# Reading a Minibinder Interface on a GntR-Type HTH Domain

The target is an HTH gntR-type domain-containing protein from Falseniella ignava.

Target sequence: MNINSHLPIYEQLKQYFKSEIVSGNLTPGQELPSRRSIAQEFKVNPNTVQRAFKELEEEHIITTDANVPSRVTEDIQIIDALRHTLLQQAMIDFYQLIQQLNISPRTALEALNEFIQQKEEKQ

Starting binder sequence: MSLLSRMRDSFFASLRRNGYPVGDGPLYLDADPMSPAQWARNYAQLAEADGDDSFDFAAFLDDYRRAA

Predicted complex (target, then binder):
């Protein structure tokens, strides 16, 4: 995955919605604001929002019927599969990064374990 | 704070985490120049597609002209 900020806005908008859905901030079956209100509030080109929603619908992450608001899918199996896919993508990006930094996988794993341990002790 | 406003703030936060500079203006990467009337028509089309009857074309155009 490219960590660069040059990803198109429609792709960043898709990733935003995917993250909000897998985290539960947007729940299964939840009605989304209209595409118009999202475009206006987020200051994003309406065509960009339409493309993002079309692609999310094609991936079955949201459902859209004519003249009614879009909704998050009610299918929790789709949401679980999405969560797994996002985790796999993060693992791939992490592995590519440690190779670029010339960090051995063993050293990276130790560093990650320590980092996670510190976060859990603060809970 | 409304759901939409919280979503906007969260989206902007995600853009900043990805290194995208977020300012006050529209978020364009490959934006075509559009007149205020073209912006309003595109918003109205999206509102109709979702059954959103709350879009006020005249109010949008007035706000857009003042910001320009």
């Amino acid at each position: 995955m490219n960590i660069n900020s040059h990803l198109p806005i429609y792709e960043q908008l898709k990733q935003y919605f995917k993250s909000e859905i897998v985290s539960g901030n947007l729940t299964p079956g939840q009605e989304l604001p209209s595409r118009r209100s999202i475009a206006q509030e987020f200051k994003v080109n309406p065509n960009t929002v339409q493309r993002a929603f079309k692609e999310l619908e094609e991936e079955h992450i949201i459902t859209t019927d004519a003249n009614v608001p879009s909704r998050v899918t009610e299918d929790i199996q789709i949401i679980d599969a999405l969560r797994h896919t996002l985790l796999q993508q993060a693992m791939i990006d992490f592995y590519q990064l440690i190779q670029q930094l010339n960090i051995s996988p063993r050293t990276a794993l130790e560093a990650l374990n320590e980092f996670i341990q510190q976060k859990e002790e603060k809970q | 704070m409304s759901l939409l406003s919280r979503m906007r703030d969260s989206f902007f936060a995600s853009l900043r985490r990805n290194g995208y500079p977020v300012g006050d203006g529209p978020l364009y990467l490959d934006a075509d120049p559009m007149s205020p009337a073209q912006w309003a028509r595109n918003y109205a089309q999206l509102a109709e597609a979702d059954g959103d009857d709350s879009f006020d074309f005249a109010a949008f155009l007035d706000d857009y002209r003042r910001a320009a």

Every structure and every effect on binding described here is computed by a prediction model; none has been measured in a laboratory.

## 1. p.Leu3Glu

Problem: Leu3 sits near the start of the binder's helix 1. This mutant swaps its greasy side chain for a negatively charged one. Does the charge matter here?

Solution: Predicted affinity is essentially unchanged, so the starting design remains the best design so far. Leu3 only grazes the target's Gln30, and Glu3 does the same. A likely reason is that a side chain at the rim, with so little contact, has little to lose or gain.

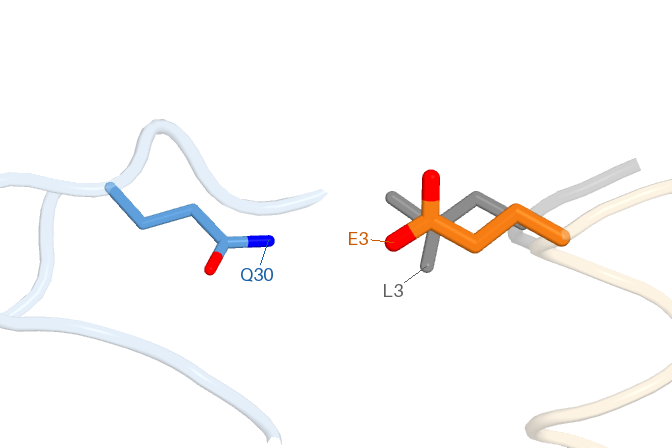
Close-up of p.Leu3Glu beside the target's Gln30, with the old side chain in gray, the new one in orange and the target in blue. In every panel, a dashed line is a polar contact in that particular model; the description keeps to bonds found in a majority of the models.

## 2. p.Ser14Leu/p.Glu48Thr

Problem: Ser14 lies on helix 1 and Glu48 on helix 2. The mutant puts a larger, hydrophobic side chain at 14 and a small, uncharged one at 48. Do the two edits together change binding?

Solution: Predicted affinity barely moves, and neither edit is kept. Ser14 lightly touches the target's Tyr16, while Leu14 rests against both Gln15 and Tyr16. At position 48, the slight contact with the target's Asn67 is the same before and after. The extra hydrophobic contact may count for little because part of it falls on a polar glutamine.

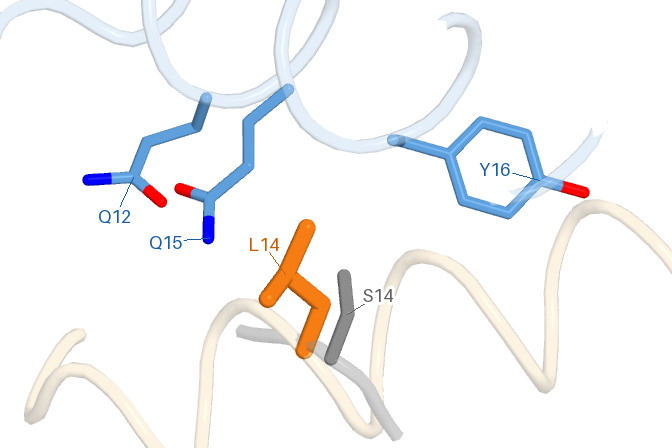
Close-up of p.Ser14Leu with the target's Gln12, Gln15 and Tyr16.

## 3. p.Ser14Ile

Problem: Position 14 on helix 1 is edited again, this time alone and with a branched hydrophobic residue. What does isoleucine do in place of serine?

Solution: Predicted affinity is again about level, and Ser14 stays. Ile14 makes firmer contact with the target's Tyr16 than serine does. Elsewhere, the binder's Tyr28 now meets Lys43, and the backbone of Glu48 hydrogen-bonds to Asn67. These gains bring no visible benefit, and the contacts don't show why.

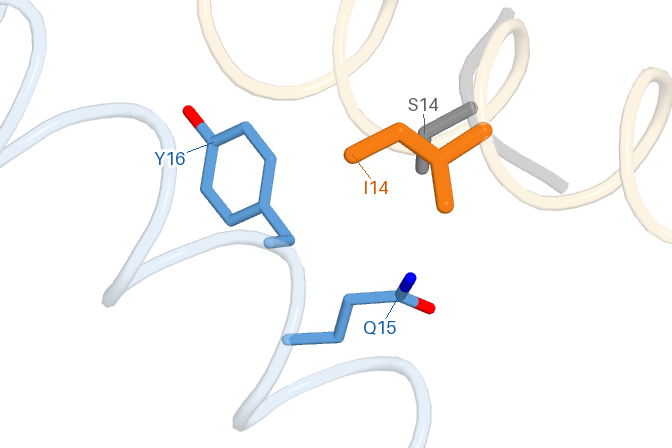
Close-up of p.Ser14Ile with the target's Gln15 and Tyr16.

## 4. p.Pro33Thr/p.Met34Pro

Problem: The binder's Pro33 and Met34 are neighbours in the loop before helix 2. The mutant in effect moves the proline one place along and puts a threonine before it. Does the interface notice?

Solution: There is no real change in predicted affinity, and the best design so far keeps Pro33 and Met34. Position 33 has no steady contact with the target in either version, and position 34 only brushes Asn45 in both. With so little contact at stake, a neutral result is unsurprising.

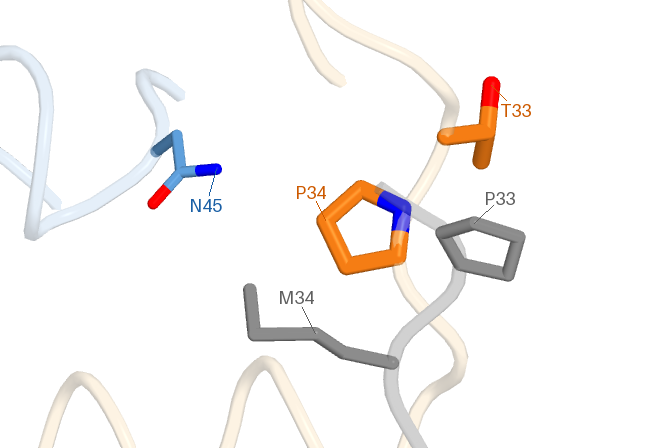
Close-up of p.Met34Pro and p.Pro33Thr near the target's Asn45.

## 5. p.Trp39Met/p.Asn42Ala

Problem: Trp39 and Asn42 sit about one turn apart on helix 2. The mutant replaces a large aromatic residue with a flexible, slimmer one, and a polar residue with a small, nonpolar one. Is the trimmed surface better or worse?

Solution: Predicted affinity is higher, so both edits are carried forward in the new best design so far. Trp39 lies against the target's Asn45 and Pro46; Met39 keeps only Pro46. Position 42 touches Pro46 before and after. Meanwhile, the binder's Tyr28 gains contact with Val44 and Asn45, and the Asp30 side chain hydrogen-bonds to the backbone of Ile9. Less bulk on helix 2 may let the nearby loop sit closer, but the edits arrive together, so neither can be credited alone.

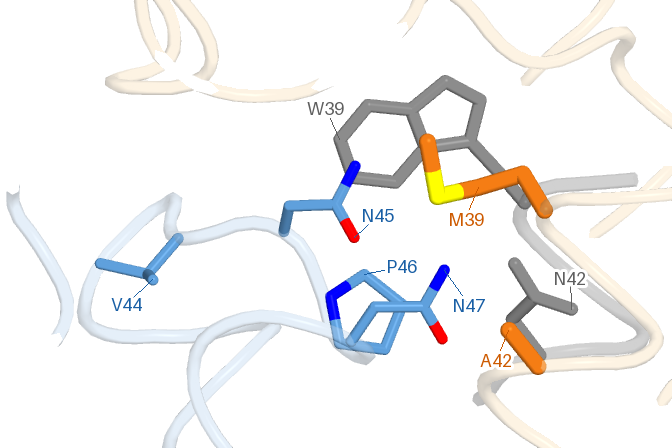
Close-up of p.Trp39Met and p.Asn42Ala with the target's Val44, Asn45, Pro46 and Asn47.

## 6. p.Tyr43Met

Problem: Tyr43 is also on helix 2, one residue after the new Ala42. A single edit removes its aromatic ring and hydroxyl and leaves a flexible, nonpolar chain. Is the ring needed?

Solution: Predicted affinity is higher, and Met43 joins the best design so far. Both side chains touch the same four target residues: Arg36, Ala39, Gln40 and Pro46. Away from the edit, the binder's Asp30 hydrogen-bonds to Thr48 and its Phe60 reaches Gln40. Because this edit stands alone, the gain belongs to it. Perhaps the slimmer, flexible methionine fits this mixed surface more easily than a rigid ring.

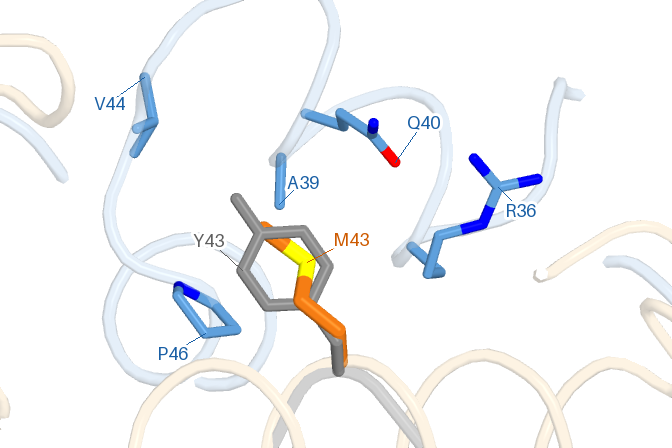
Close-up of p.Tyr43Met with the target's Arg36, Ala39, Gln40, Val44 and Pro46.

## 7. p.Gly19His/p.Leu46Thr

Problem: Gly19 is in the loop after helix 1, and Leu46 is on helix 2. The mutant gives the glycine a bulky side chain and makes the leucine smaller and more polar. Can the interface absorb both?

Solution: Predicted affinity is far lower, and both edits are dropped. The backbone of Gly19 hydrogen-bonds to the target's His6; His19 has no steady contact. Leu46 lies against Arg35, Arg36, Pro46 and Gln50, whereas Thr46 keeps the first three and hydrogen-bonds to Gln50. The backbone bond between the binder's Ala49 and Asn67 also disappears. Lost hydrophobic bulk at 46 may contribute, but the pair doesn't reveal which edit costs more.

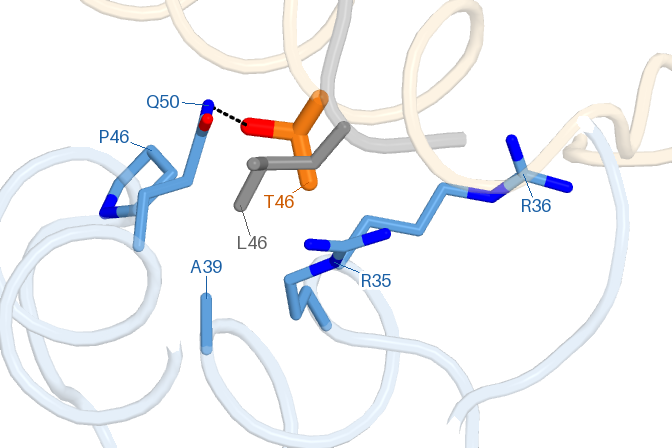
Close-up of p.Leu46Thr with the target's Arg35, Arg36, Ala39, Pro46 and Gln50.

## 8. p.Phe11Leu/p.Asn18Thr

Problem: Phe11 is in the middle of helix 1, and Asn18 is at its end. The mutant trades an aromatic ring for a smaller aliphatic chain, and an amide for a short hydroxyl. How much does the helix depend on them?

Solution: Predicted affinity is far lower, and the best design so far stands. Phe11 touches the target's Leu13, Tyr16, Phe42 and Val44; Leu11 holds on to only Leu13 and Phe42. Asn18 hydrogen-bonds to Gln12, while Thr18 merely skims Gln12 and His6. Losing aromatic surface and a polar contact could both hurt, and this mutant cannot divide the blame.

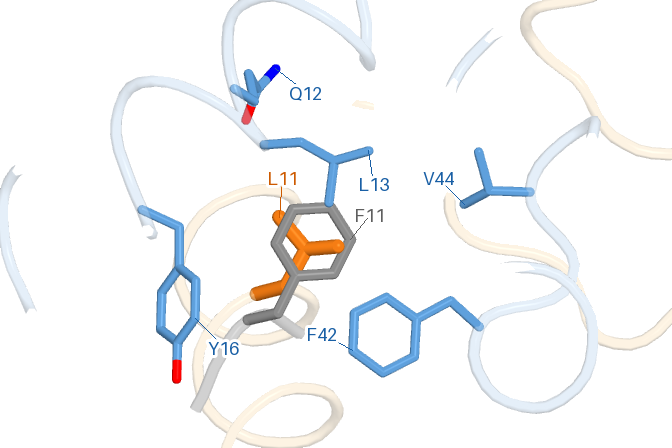
Close-up of p.Phe11Leu with the target's Gln12, Leu13, Tyr16, Phe42 and Val44.

## 9. p.Leu29Ile/p.Ala47Met

Problem: Leu29 is in the loop between the first two helices, and Ala47 is on helix 2. One edit only reshapes a hydrophobic side chain; the other adds considerable length. What happens when they are combined?

Solution: Predicted affinity is far lower, so neither edit is kept. Ile29 still meets the target's Ile9, adds Val44 and keeps its backbone bond with Lys43. Met47 touches Arg36, just as Ala47 does. The losses lie nearby on helix 2: Met43 leaves Gln40, and the backbone bonds from Glu48 and Ala49 to Asn67 are gone. The longer methionine may disturb how the helix sits, though the pair alone cannot prove it.

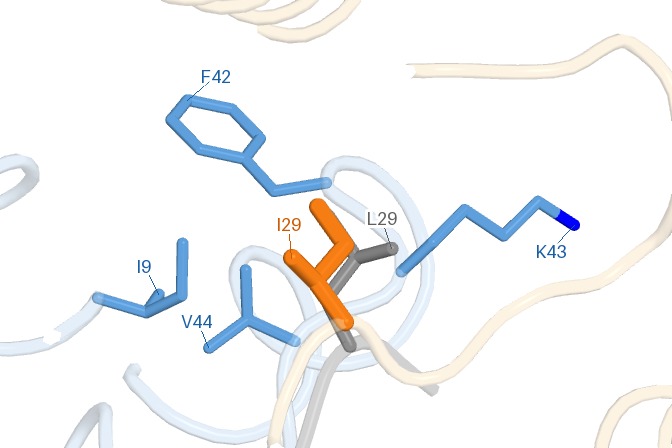
Close-up of p.Leu29Ile, from the mutant that also carries p.Ala47Met, with the target's Ile9, Phe42, Lys43 and Val44.

## 10. p.Phe11Ser/p.Ala49Arg

Problem: Phe11 on helix 1 is edited again, now to a small polar residue, while Ala49 on helix 2 becomes a long, positively charged one. How does the complex respond?

Solution: Predicted affinity is far lower, and the whole binder shifts on the target. Ser11 has no steady contact in place of Phe11's four. Arg49 keeps the backbone bond with Asn67 but brings its positive charge close to the target's Arg35. Lost hydrophobic contact and like-charge repulsion are both plausible causes, and they cannot be separated here. The best design so far keeps Phe11 and Ala49.

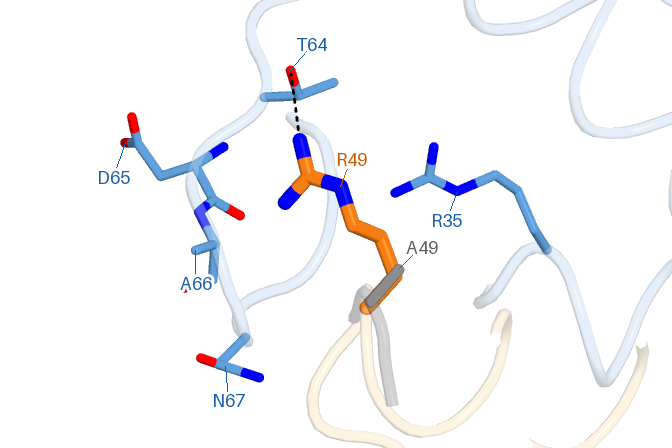
Close-up of p.Ala49Arg with the target's Arg35, Thr64, Asp65, Ala66 and Asn67.

## 11. p.Phe11Met

Problem: Here Phe11 is edited alone, to a residue that is hydrophobic and fairly long but not aromatic. Is greasy length enough at this position?

Solution: Predicted affinity is far lower, and Phe11 stays. Met11 still touches the target's Leu13, Tyr16 and Phe42 and even adds Gln12, but it loses Val44. With no partner edit to share the blame, the drop belongs to this change. The likeliest reason is the loss of the aromatic ring, which suits a site containing Tyr16 and Phe42.

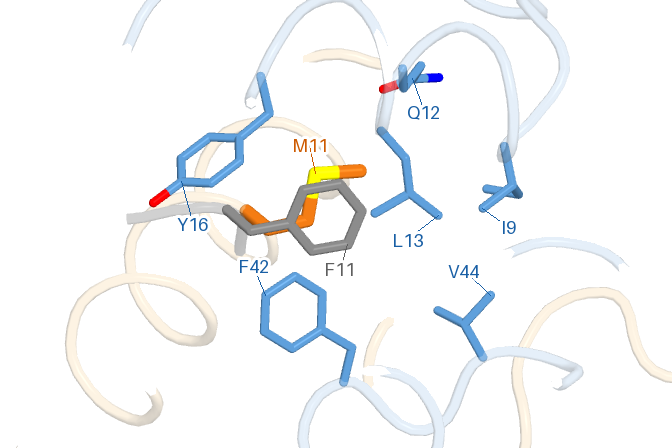
Close-up of p.Phe11Met with the target's Ile9, Gln12, Leu13, Tyr16, Phe42 and Val44.

## 12. p.Tyr20Asp/p.Phe60Tyr

Problem: Tyr20 is in the loop after helix 1, and Phe60 is on helix 3. The mutant exchanges a large aromatic residue for a small charged one, and adds a hydroxyl to the other ring. Does the added polarity pay?

Solution: Predicted affinity is lower, and both edits are dropped. Tyr20 rests on the target's Ile9; Asp20 gives that up and hydrogen-bonds to His6 and Gln12 instead. Position 60 touches Gln40 either way. The contacts point towards position 20, where new polar bonds may not repay the lost hydrophobic contact, but the edits are not tested apart.

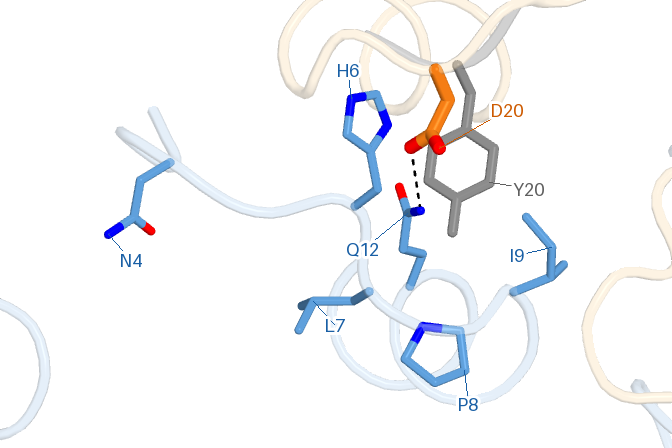
Close-up of p.Tyr20Asp with the target's Asn4, His6, Leu7, Pro8, Ile9 and Gln12.

## 13. p.Leu29Ile

Problem: The loop edit from mutant 9 returns, this time without p.Ala47Met. What does it do by itself?

Solution: Predicted affinity is about the same, and Leu29 is retained. Ile29 still covers the target's Ile9, although the backbone bond with Lys43 is no longer seen. Two hydrophobic residues of equal size seem interchangeable here. This also sheds light on mutant 9: its large drop probably comes from Met47, or from the two edits acting together.

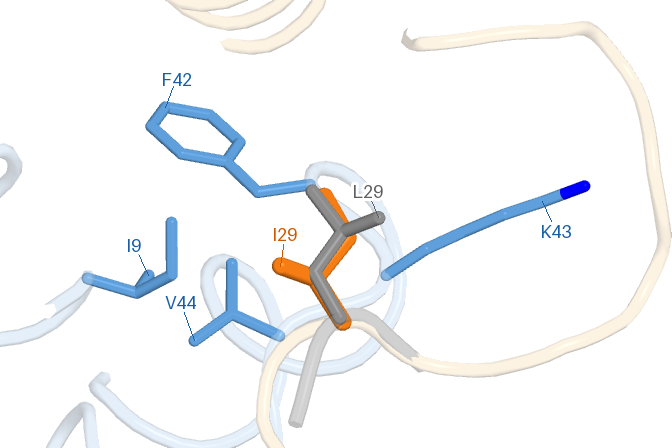
Close-up of p.Leu29Ile as a lone edit, with the target's Ile9, Phe42, Lys43 and Val44.

## 14. p.Leu4Phe/p.Phe55Ile

Problem: Leu4 is near the start of helix 1, and Phe55 is in the loop after helix 2. The mutant adds an aromatic ring at one place and removes one at the other. Does the exchange balance?

Solution: Predicted affinity is far lower, so Leu4 and Phe55 both stay. Phe4 keeps Leu4's contacts with the target's Pro33, Ser37, Ile38 and Glu41, and adds Phe42. Phe55 lies against Arg36, but Ile55 makes no steady contact. The visible loss is at 55, where an aromatic ring can pair well with a positive charge. Even so, a poor fit of the bulkier Phe4 cannot be excluded.

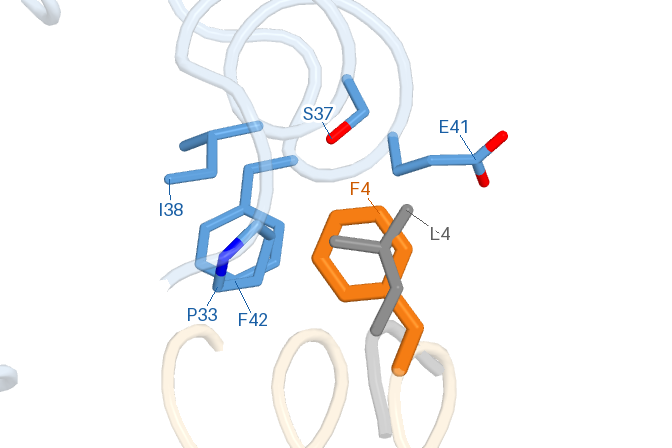
Close-up of p.Leu4Phe with the target's Pro33, Ser37, Ile38, Glu41 and Phe42.

## 15. p.Gly19Val/p.Leu27Ile

Problem: Both edits fall in the long loop between helices 1 and 2. Gly19 gains a branched side chain, and Leu27 changes only its shape. Does the loop tolerate them?

Solution: Predicted affinity is lower, and neither edit is kept. As with His19, Val19 lacks the backbone hydrogen bond that Gly19 makes to the target's His6. Position 27 just skims Lys43 in both versions. Next door, Tyr20 loses Ile9, while Leu29 gains Val44. Any side chain at 19 may strain a spot that suits glycine, though p.Leu27Ile could also contribute.

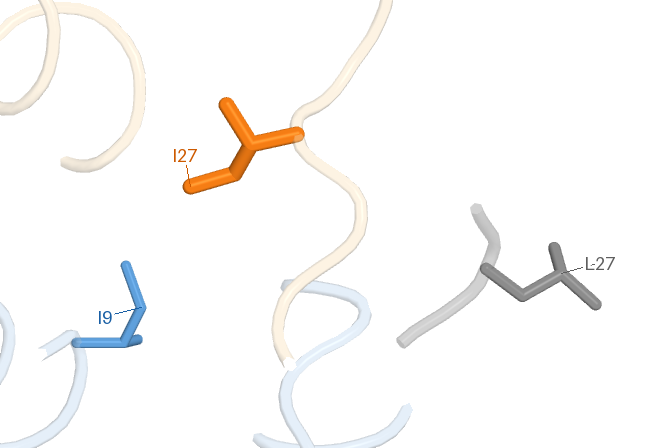
Close-up of p.Leu27Ile near the target's Ile9, with the old binder laid onto the new pose.

## 16. p.Leu46Val/p.Ser54Ala

Problem: Leu46 on helix 2 becomes a slightly smaller hydrophobic residue, and Ser54, in the loop that follows, loses its hydroxyl. Are such modest trims harmless?

Solution: Predicted affinity is lower, and the best design so far is unchanged. Val46 reaches the same target residues as Leu46: Arg35, Arg36, Pro46 and Gln50. Ser54 hydrogen-bonds to Arg36, whereas Ala54 only grazes it. The missing hydrogen bond is the clearest loss, but the smaller side chain at 46 may matter too.

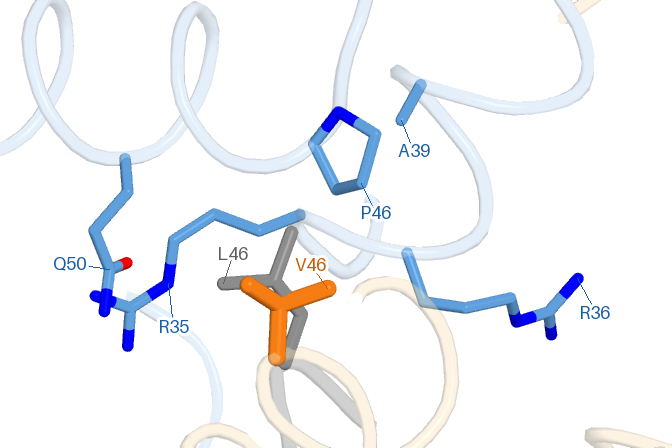
Close-up of p.Leu46Val with the target's Arg35, Arg36, Ala39, Pro46 and Gln50.

## 17. p.Tyr20Gln/p.Leu46Trp

Problem: Tyr20 in the loop becomes a polar amide, and Leu46 on helix 2 becomes the largest side chain of all. Does more reach at 46 help?

Solution: Predicted affinity is far lower, and both edits are discarded. Gln20 stays on the target's Ile9 and adds a hydrogen bond to Gln12. Trp46 keeps all of Leu46's contacts and adds Ala39 and Val49. Around it, however, Ala42 loses Pro46, and Met43 loses Ala39 and Gln40. The bulky tryptophan may crowd its neighbours, although p.Tyr20Gln shares the result.

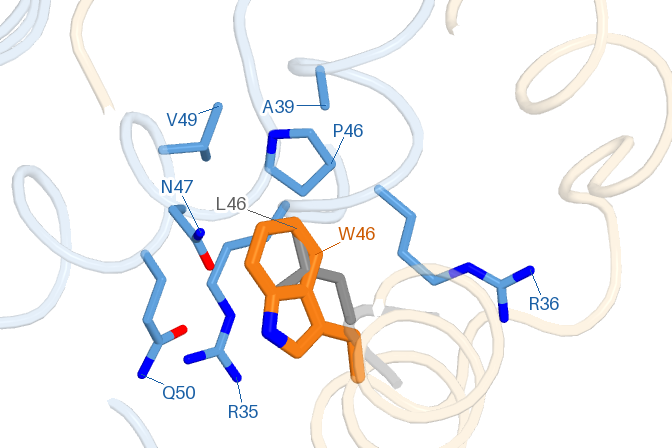
Close-up of p.Leu46Trp with the target's Arg35, Arg36, Ala39, Pro46, Asn47, Val49 and Gln50.

## 18. p.Met34Glu/p.Ala44Gln

Problem: Met34 is in the loop before helix 2, and Ala44 is on that helix. The mutant makes both positions polar, one of them charged. Can such edits matter to binding?

Solution: Predicted affinity is higher, and both edits are carried forward. Yet neither new side chain has steady contact with the target; Met34 only skims Asn45 and Asn47, and Ala44 touches nothing. Elsewhere, Tyr28 meets Gln40, and Leu29 gains Val44 and a backbone bond with Asn45, while Glu48 loses its backbone bond to Asn67. The direct contacts don't explain the gain, and the edits are not separated.

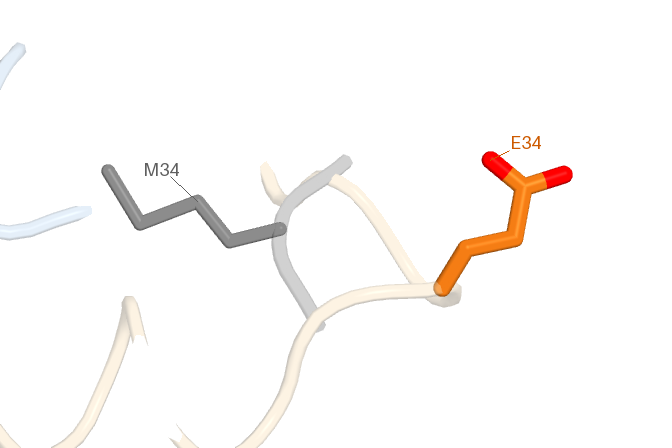
Close-up of p.Met34Glu, with the old binder laid onto the new pose and no target residue close enough to be drawn.

## The final design

The overall best is the design from mutant 18. It carries p.Met34Glu, p.Trp39Met, p.Asn42Ala, p.Tyr43Met and p.Ala44Gln, and its predicted affinity is far higher than that of the starting design.

Final binder sequence: MSLLSRMRDSFFASLRRNGYPVGDGPLYLDADPESPAQMARAMQQLAEADGDDSFDFAAFLDDYRRAA

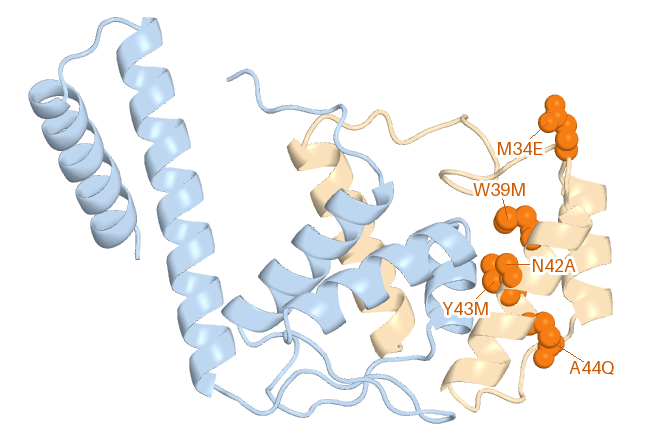
The whole final complex, with the target in pale blue, the binder in pale orange and the side chains that differ from the start as orange spheres.

## What this target wants from a binder

The predictions favor an aromatic anchor on helix 1. Phe11 meets Leu13, Tyr16, Phe42 and Val44 of the target, and methionine alone is a poor substitute. Leucine and serine also fall short, though each comes with a partner edit.

On helix 2, the predictions favor methionine over tyrosine at 43. Methionine at 39 and alanine at 42 do well as a pair against Pro46. Leu46 looks well sized: threonine, valine and tryptophan all sit in weaker mutants, but always beside another edit. Keep Ala47 small, with some doubt, and avoid a positive charge at 49, near the target's Arg35.

In the loops, Gly19 is best left alone, since both replacements lose its backbone bond to His6. Tyr20 appears to prefer its aromatic contact with Ile9. Position 29 accepts leucine or isoleucine. Ser54 and Phe55 both meet Arg36 and seem worth keeping, though neither is tested alone.

Charge should complement the target. In the final model, the binder's Arg8 pairs with Glu41, Asp50 with Arg35 and Asp52 with Arg36; none of these is edited, so their importance is inferred.

Finally, more contact is not always better. Extra hydrophobic surface at 14 changes little, and a larger residue at 46 accompanies a large predicted loss. Polar residues at 34 and 44, away from the target, belong to the best predicted design, for reasons its contacts leave open.